User: The target is a VOC domain-containing protein: MDSLKDALGLGDPYHIGVAVRDLVEAMPRFQELLGLGPWGRIDAEVPAVFRGAETVSGVRSAFARLGSMYVELVEPTVGDFPAKTFLDERGEGIYHLGYWVDDIQAAISAAADRGLSVDWAFPAGKPQVVYLDARATWGFHVEFVSPKMRPGIEAAIEQAERG

The starting nanobody, numbered sequentially, is: QVQLQESGGGLVQPGGSLRLSCAASGSDEIFEFMGWYRQDPGKGRELVALISLDGITYYAGSVKGRFTISRDNAKNTVYLEMSSLKPEDTAVYYCNAQGWDENYIVYRFWGQGTQVTVSS

Structure prediction before any mutation:
Amino acid sequence: MDSLKDALGLGDPYHIGVAVRDLVEAMPRFQELLGLGPWGRIDAEVPAVFRGAETVSGVRSAFARLGSMYVELVEPTVGDFPAKTFLDERGEGIYHLGYWVDDIQAAISAAADRGLSVDWAFPAGKPQVVYLDARATWGFHVEFVSPKMRPGIEAAIEQAERG
Amino acid sequence: QVQLQESGGGLVQPGGSLRLSCAASGSDEIFEFMGWYRQDPGKGRELVALISLDGITYYAGSVKGRFTISRDNAKNTVYLEMSSLKPEDTAVYYCNAQGWDENYIVYRFWGQGTQVTVSS
Repeated sequence: MDSLKDALGLGDPYHIGVAVRDLVEAMPRFQELLGLGPWGRIDAEVPAVFRGAETVSGVRSAFARLGSMYVELVEPTVGDFPAKTFLDERGEGIYHLGYWVDDIQAAISAAADRGLSVDWAFPAGKPQVVYLDARATWGFHVEFVSPKMRPGIEAAIEQAERG
Repeated sequence: QVQLQESGGGLVQPGGSLRLSCAASGSDEIFEFMGWYRQDPGKGRELVALISLDGITYYAGSVKGRFTISRDNAKNTVYLEMSSLKPEDTAVYYCNAQGWDENYIVYRFWGQGTQVTVSS
């Protein structure tokens, strides 16, 4: 049986996700300690499926470059979301790795064959963002993101860099 | 251009009721979410209630059981029925509508706000 990475042809992760309690407080702290910034901001409230139930999830997030990757700070604000679960159980910390995935449904199926289930997905029906529950193996989630979203995420970061 | 117009704010005594309305114009789009936020002077906006296109609702803990959100998709309008109002509910209330494009980039529109004052 091929690894999940081999089955899907995954590259390297494109971001590390960090759960934080207060984004405004966290951004200067990470900048001071790790030199991260400037920050591209993305905030959203979206309909989602969490552990099989329809819900509303809200987050405030901030992206900064880290070499060839990004760091994403995530403050959960509304409803159920993996960062909220992580904060409640473990406090602040790295709660996911994010990957660009061309075929999300194939990725979900390959993950299921390996005993990994979807914890959170947006939108329902044809998800374009999926959090796999890999906590039993790694202690955190694996996120699959559609490349359709890449230009919007990169534009937010580029705008922050221009000032 | 999408425009959101709130109405129904005003002055009310504690324990009273108000009904806020917000109509969207300038687009035939039925938004994925509509909702209400509120803001005290000098503070950030606080989510009050959201309702999805399919009628799934969320309420802030401070208003749950006292406020009811609803929407009329044919009129592209969202409502907030506020009852048992408290002085702490005094704020500018902002209508919000949001959706996403074909690339799943979220976009949001805001109204101009309507003042709710609960006089003690």

All structures and binding effects here are computed and would need experimental confirmation.

Binder L50 in CDR2 touches target E45, while in CDR3, N103 meets target K148 and Y104 lies against target F122, P123, Q128 and M149. Is L50->S + N103->D + Y104->F predicted to outperform the starting design?

Advisor: No, it underperforms, and the start remains the incumbent. No reliable pose emerges, so contacts cannot show which mutation is responsible.

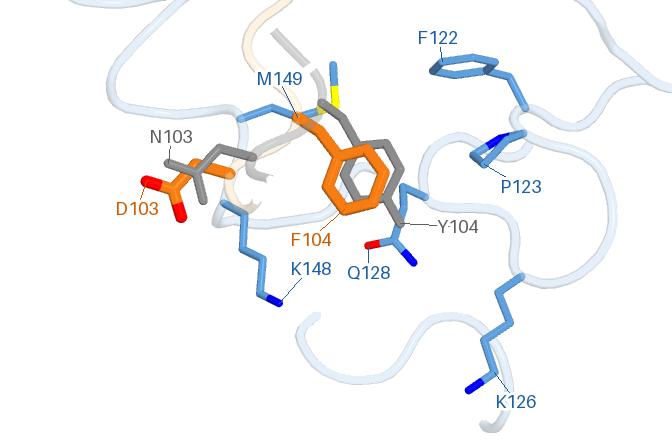
Y104->F and N103->D near target F122, K148 and M149, with old side chains gray, new ones orange and target residues blue. Dashes in these pictures mark polar contacts in a single prediction; the discussion ignores those that don't recur across predictions.

User: Binder F33 in CDR1 touches target V46, P47 and V56, and I56 in CDR2 touches target E54. Is F33->W + I56->L + Y104->F a predicted gain in affinity?

Advisor: No, predicted affinity falls, and the binder's placement is uncertain. Tryptophan might crowd the target's strands, but its effect is not isolated.

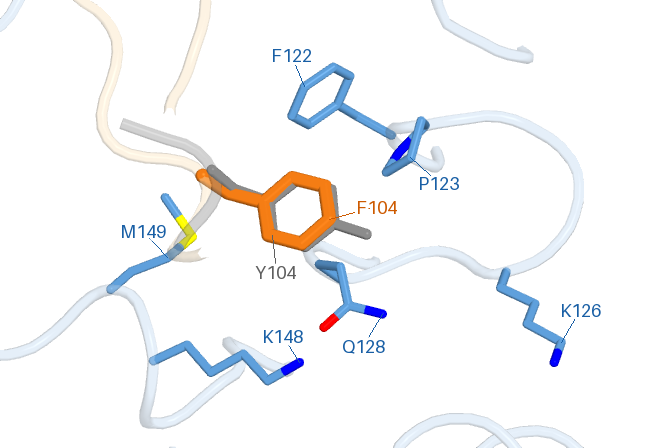
Y104->F beside target F122, P123, Q128 and M149.

User: What does Y104->Q alone, at the target's F122 and M149 patch, do to modelled affinity?

Advisor: It reduces it sharply, leaving no dependable pose. This largely nonpolar patch probably needs the broad ring that glutamine lacks.

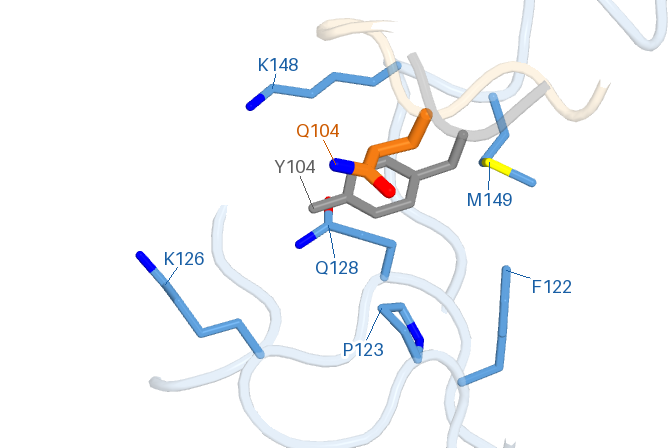
Y104->Q beside target F122, P123, Q128 and M149.

User: Binder V106 in CDR3 grazes target A44 and V46. Is V106->A expected to outperform the incumbent?

Advisor: No, they perform alike, so valine stays. Alanine skims target D43 and A44, and binder W100 picks up target V46. Valine's extra bulk seems to contribute little.

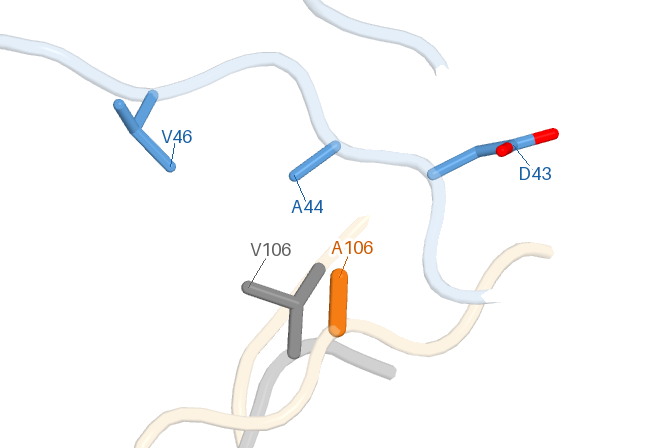
V106->A near target D43, A44 and V46.

User: Binder I56 touches target E54. In CDR3, Q98 rests on target E45 and hydrogen-bonds to its backbone, while W100 covers target P47 and F122. Does I56->V + Q98->L + W100->Y improve predicted affinity?

Advisor: No, it reduces it, and the pose is unresolved. Leucine's side chain cannot hydrogen-bond and tyrosine offers less surface than tryptophan, so either could contribute.

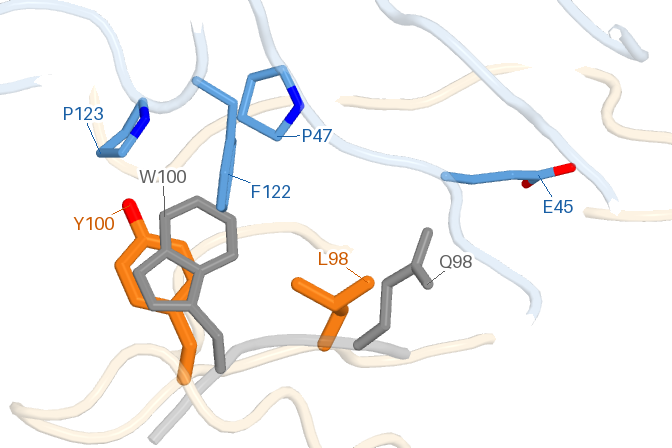
W100->Y and Q98->L near target E45, P47 and F122.

User: Binder R108 in CDR3 forms a salt bridge with target E45. What does R108->L do to computed affinity?

Advisor: It lowers it, with no trustworthy placement. The likely cost is removing the positive partner of that glutamate.

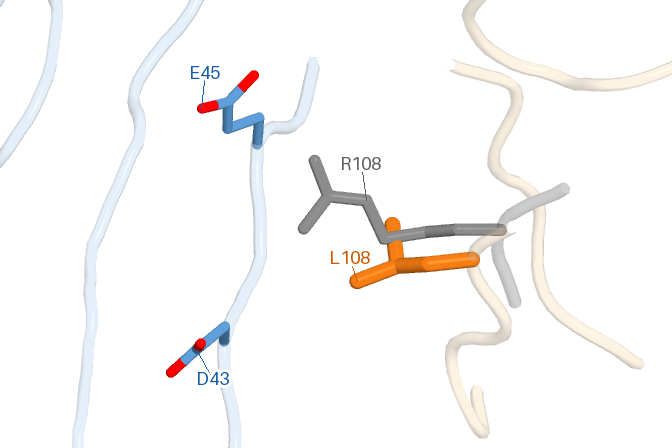
R108->L near target D43 and E45.

User: Binder F33 sits against target V46, P47 and V56. Is F33->L predicted to bind better than the incumbent?

Advisor: Yes, far better, and this variant becomes the incumbent. L33 contacts target E45 and V56, and binder I56 gains target T55. Leucine's shape may fit these strands better than a rigid ring while keeping the contact hydrophobic.

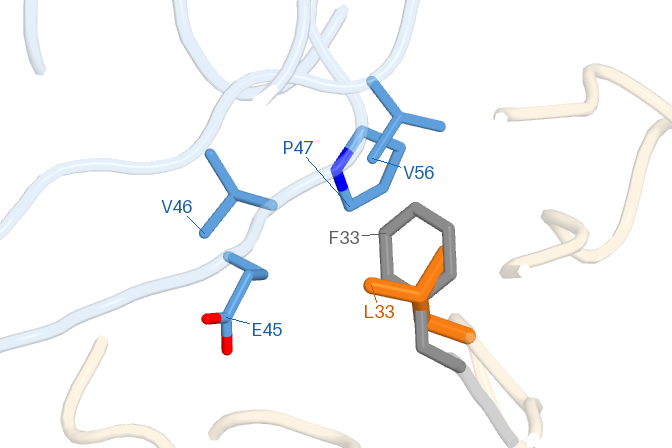
F33->L among target E45, V46, P47 and V56.

User: Binder V106 now just brushes target V46. Is V106->Q a predicted gain-of-affinity mutation?

Advisor: No, predicted affinity is about the same, and valine stays. Glutamine meets target A44 and hydrogen-bonds to the target E45 backbone, while binder L33 adds target V46. The cost of stripping water from the amide may cancel these gains.

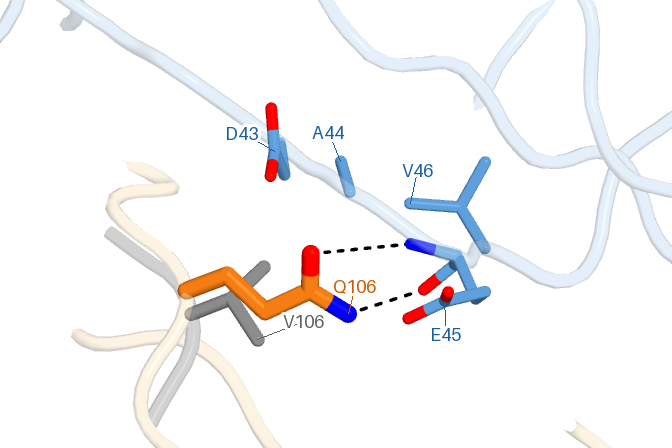
V106->Q near target A44, E45 and V46.

User: Binder I56 leans on target E54 and T55. What does I56->V do to expected affinity?

Advisor: It leaves it essentially alone, so isoleucine is kept. Valine holds both contacts, and binder S52 settles against target P47. The extra methyl group appears dispensable.

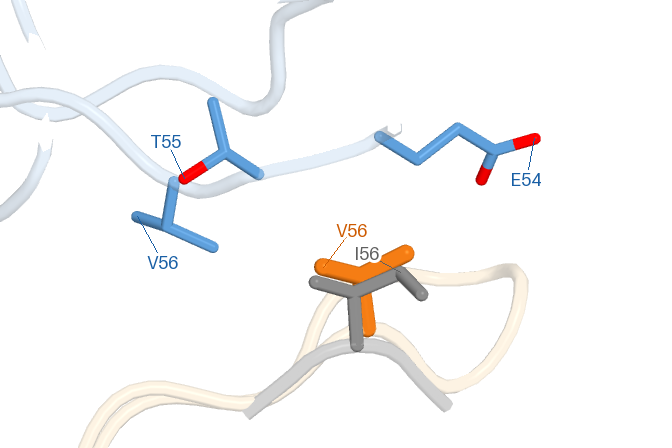
Binder I56->V beside target E54, T55 and V56.

User: Binder L33 touches target E45 and V56, I56 touches target E54 and T55, and W100 touches target P47 and F122. Is L33->I + I56->V + W100->H predicted to outperform the incumbent?

Advisor: No, it underperforms badly. I33 trades target E45 for V46 and P47, and H100 loses target P47, although binder L50 gains target V78 and binder Q98 hydrogen-bonds to target E45. Since I56->V alone is neutral, isoleucine's different branching or histidine's smaller ring is the likelier cause.

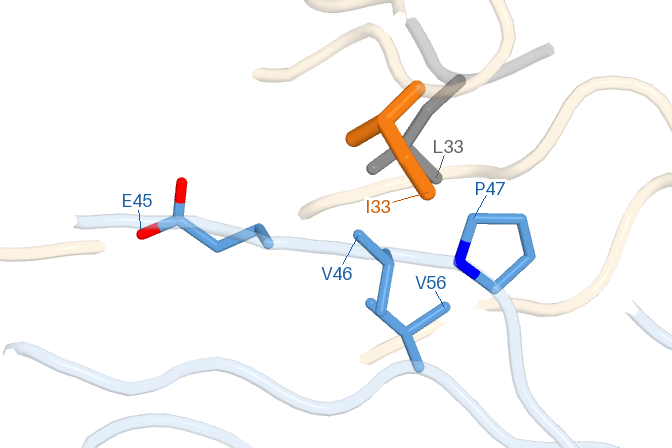
L33->I among target E45, V46, P47 and V56.

User: Binder S52 in CDR2 lightly touches target P47, Y104 covers the target's F122 patch, and R108 pairs with target E45. Does S52->F + Y104->N + R108->E raise computed affinity?

Advisor: No, it lowers it greatly, and no convincing pose remains. Losing the tyrosine ring and putting a negative charge near target E45 are plausible causes, consistent with the single mutations at those positions.

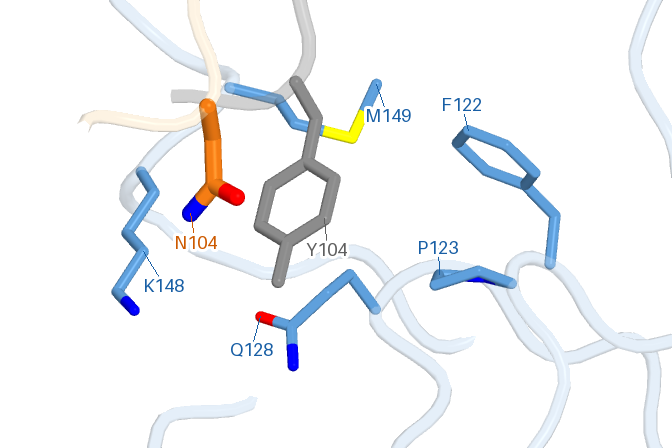
Y104->N, laid onto the earlier design's pose, near target F122, P123 and M149.

User: Binder L33 meets target E45 and V56, with S52 by target P47 and Y104 on the same patch. What does L33->F + S52->R + Y104->F do to predicted affinity?

Advisor: It reduces it steeply. F33 resumes its original contacts, R52 rests on target P47, and F104 keeps tyrosine's partners. Some contacts form elsewhere, but binder I56 loses target E54 and T55. Undoing the favorable leucine probably explains much of the drop, though the other mutations may contribute.

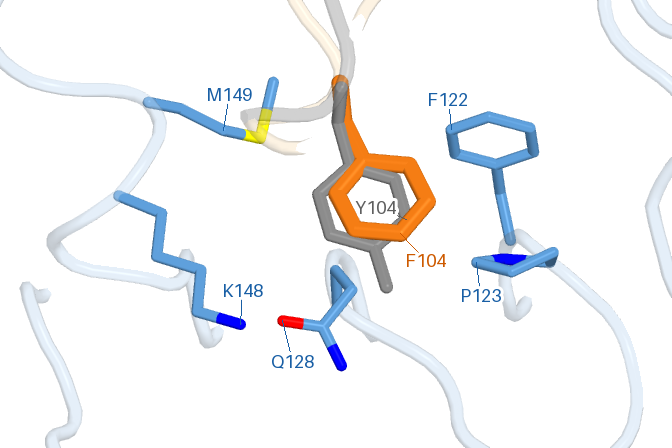
Y104->F against target F122, P123, Q128 and M149.

User: Binder R108 bridges to target E45. Is R108->K expected to outperform the incumbent?

Advisor: No, they perform alike, and arginine stays. Lysine preserves the salt bridge. Given the loss with leucine, positive charge seems to be what matters.

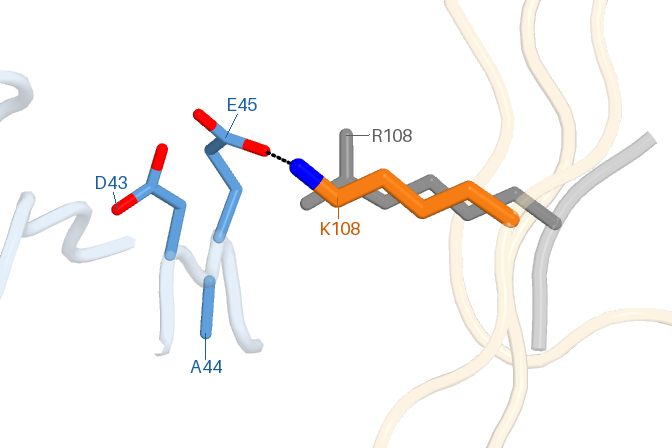
R108->K near target D43, A44 and E45.

User: Binder D54 in CDR2 lies near the like-charged target E54. In CDR3, Q98 now only grazes target E45, and I105 has no steady partner. Is D54->S + Q98->I + I105->N a predicted gain?

Advisor: Yes, predicted affinity improves, making this the incumbent. S54 hydrogen-bonds to target E54, while I98 and N105 merely brush target E45 and G152, respectively. Binder L33 gains target V46, and binder V106 gains target A44. Replacing repulsion with a hydrogen bond is a plausible explanation, but no variant isolates it.

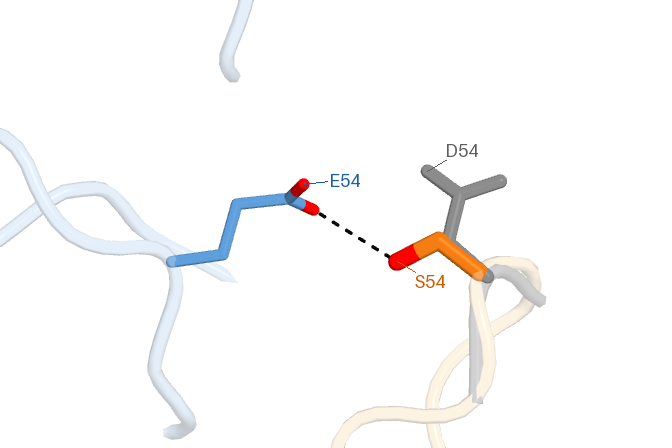
Binder D54->S beside target E54.

User: Binder L33 now contacts target E45, V46, P47 and V56, L50 contacts target E45 and V56, and E102 in CDR3 skims target K148. What does L33->Q + L50->P + E102->Y do to modelled affinity?

Advisor: It reduces it severely, leaving the pose in doubt. Glutamine may suit the nonpolar surface poorly, and proline may distort the binder's backbone, but their effects cannot be separated.

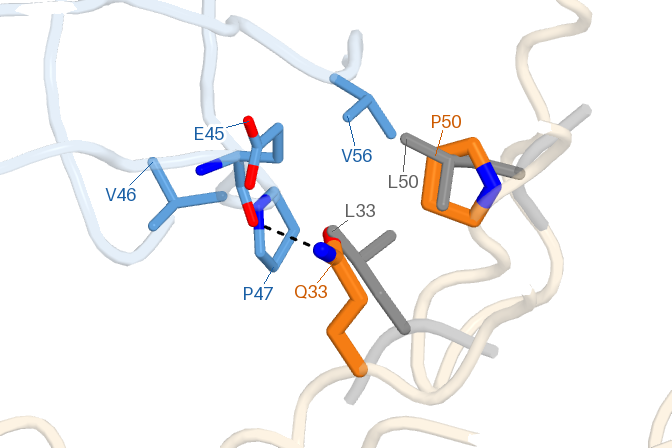
L33->Q and L50->P near target E45, V46, P47 and V56.

User: Binder W100 lies across target P47, F122 and P123. Is W100->F predicted to outperform the incumbent?

Advisor: No, they perform alike, so tryptophan remains. Phenylalanine keeps target P47 and F122 and exchanges P123 for V46, suggesting that a smaller nonpolar ring suffices.

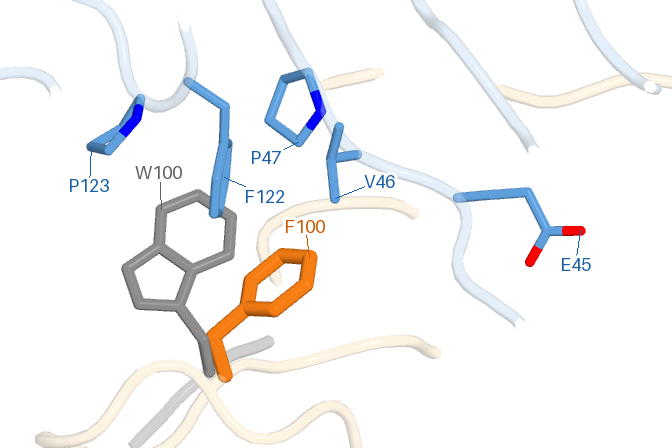
W100->F among target V46, P47, F122 and P123.

User: Binder Y58 in CDR2 touches target V78 and G79, N103 touches target K148, and Y104 holds its patch. Does Y58->I + N103->Y + Y104->S improve expected affinity?

Advisor: No, it reduces it. I58 contacts target V56 and V78, and Y103 keeps target K148. S104 retains target Q128 and M149 but loses F122 and P123, and binder V106 loses target A44. The missing ring at 104 is a likely contributor.

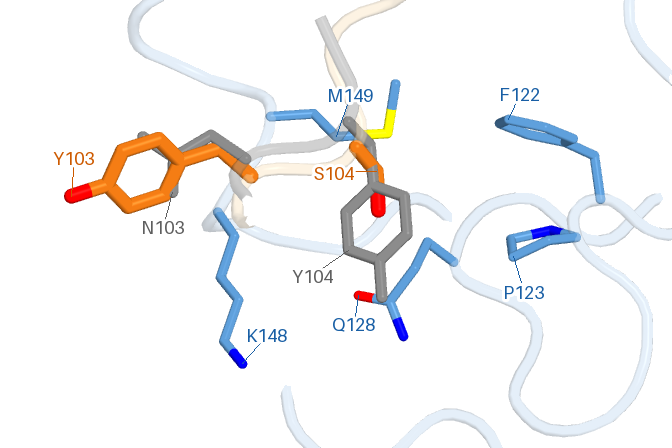
Y104->S and N103->Y near target F122, Q128, K148 and M149.

User: Which design is best overall?

Advisor: The one carrying F33->L + D54->S + Q98->I + I105->N, which has a confidently modelled interface and is predicted to bind far better than the start: QVQLQESGGGLVQPGGSLRLSCAASGSDEIFELMGWYRQDPGKGRELVALISLSGITYYAGSVKGRFTISRDNAKNTVYLEMSSLKPEDTAVYYCNAIGWDENYNVYRFWGQGTQVTVSS

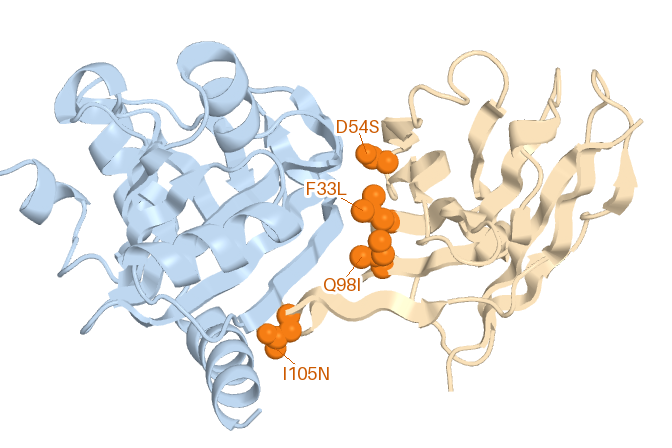
The final complex, with the target pale blue, the binder pale orange and the changed side chains as orange spheres.

User: What does this target want from a binder?

Advisor: The predictions favor leucine at binder 33, against target V46, P47 and V56. Around target F122, they favor tryptophan or phenylalanine at binder 100 and tyrosine at 104. Target E45 calls for arginine or lysine at binder 108, and also hydrogen-bonds to framework Y37. Binder L47, L50 and Y58 supply further packing, though none is varied alone.

Serine at binder 54, facing target E54, is favored together with binder I98 and N105. Binder 56 tolerates valine, and 106 accepts alanine or glutamine. The predictions argue against phenylalanine at 33, a polar side chain without a ring at 104, loss of the positive charge at 108 and, more tentatively, an acidic residue beside target E54.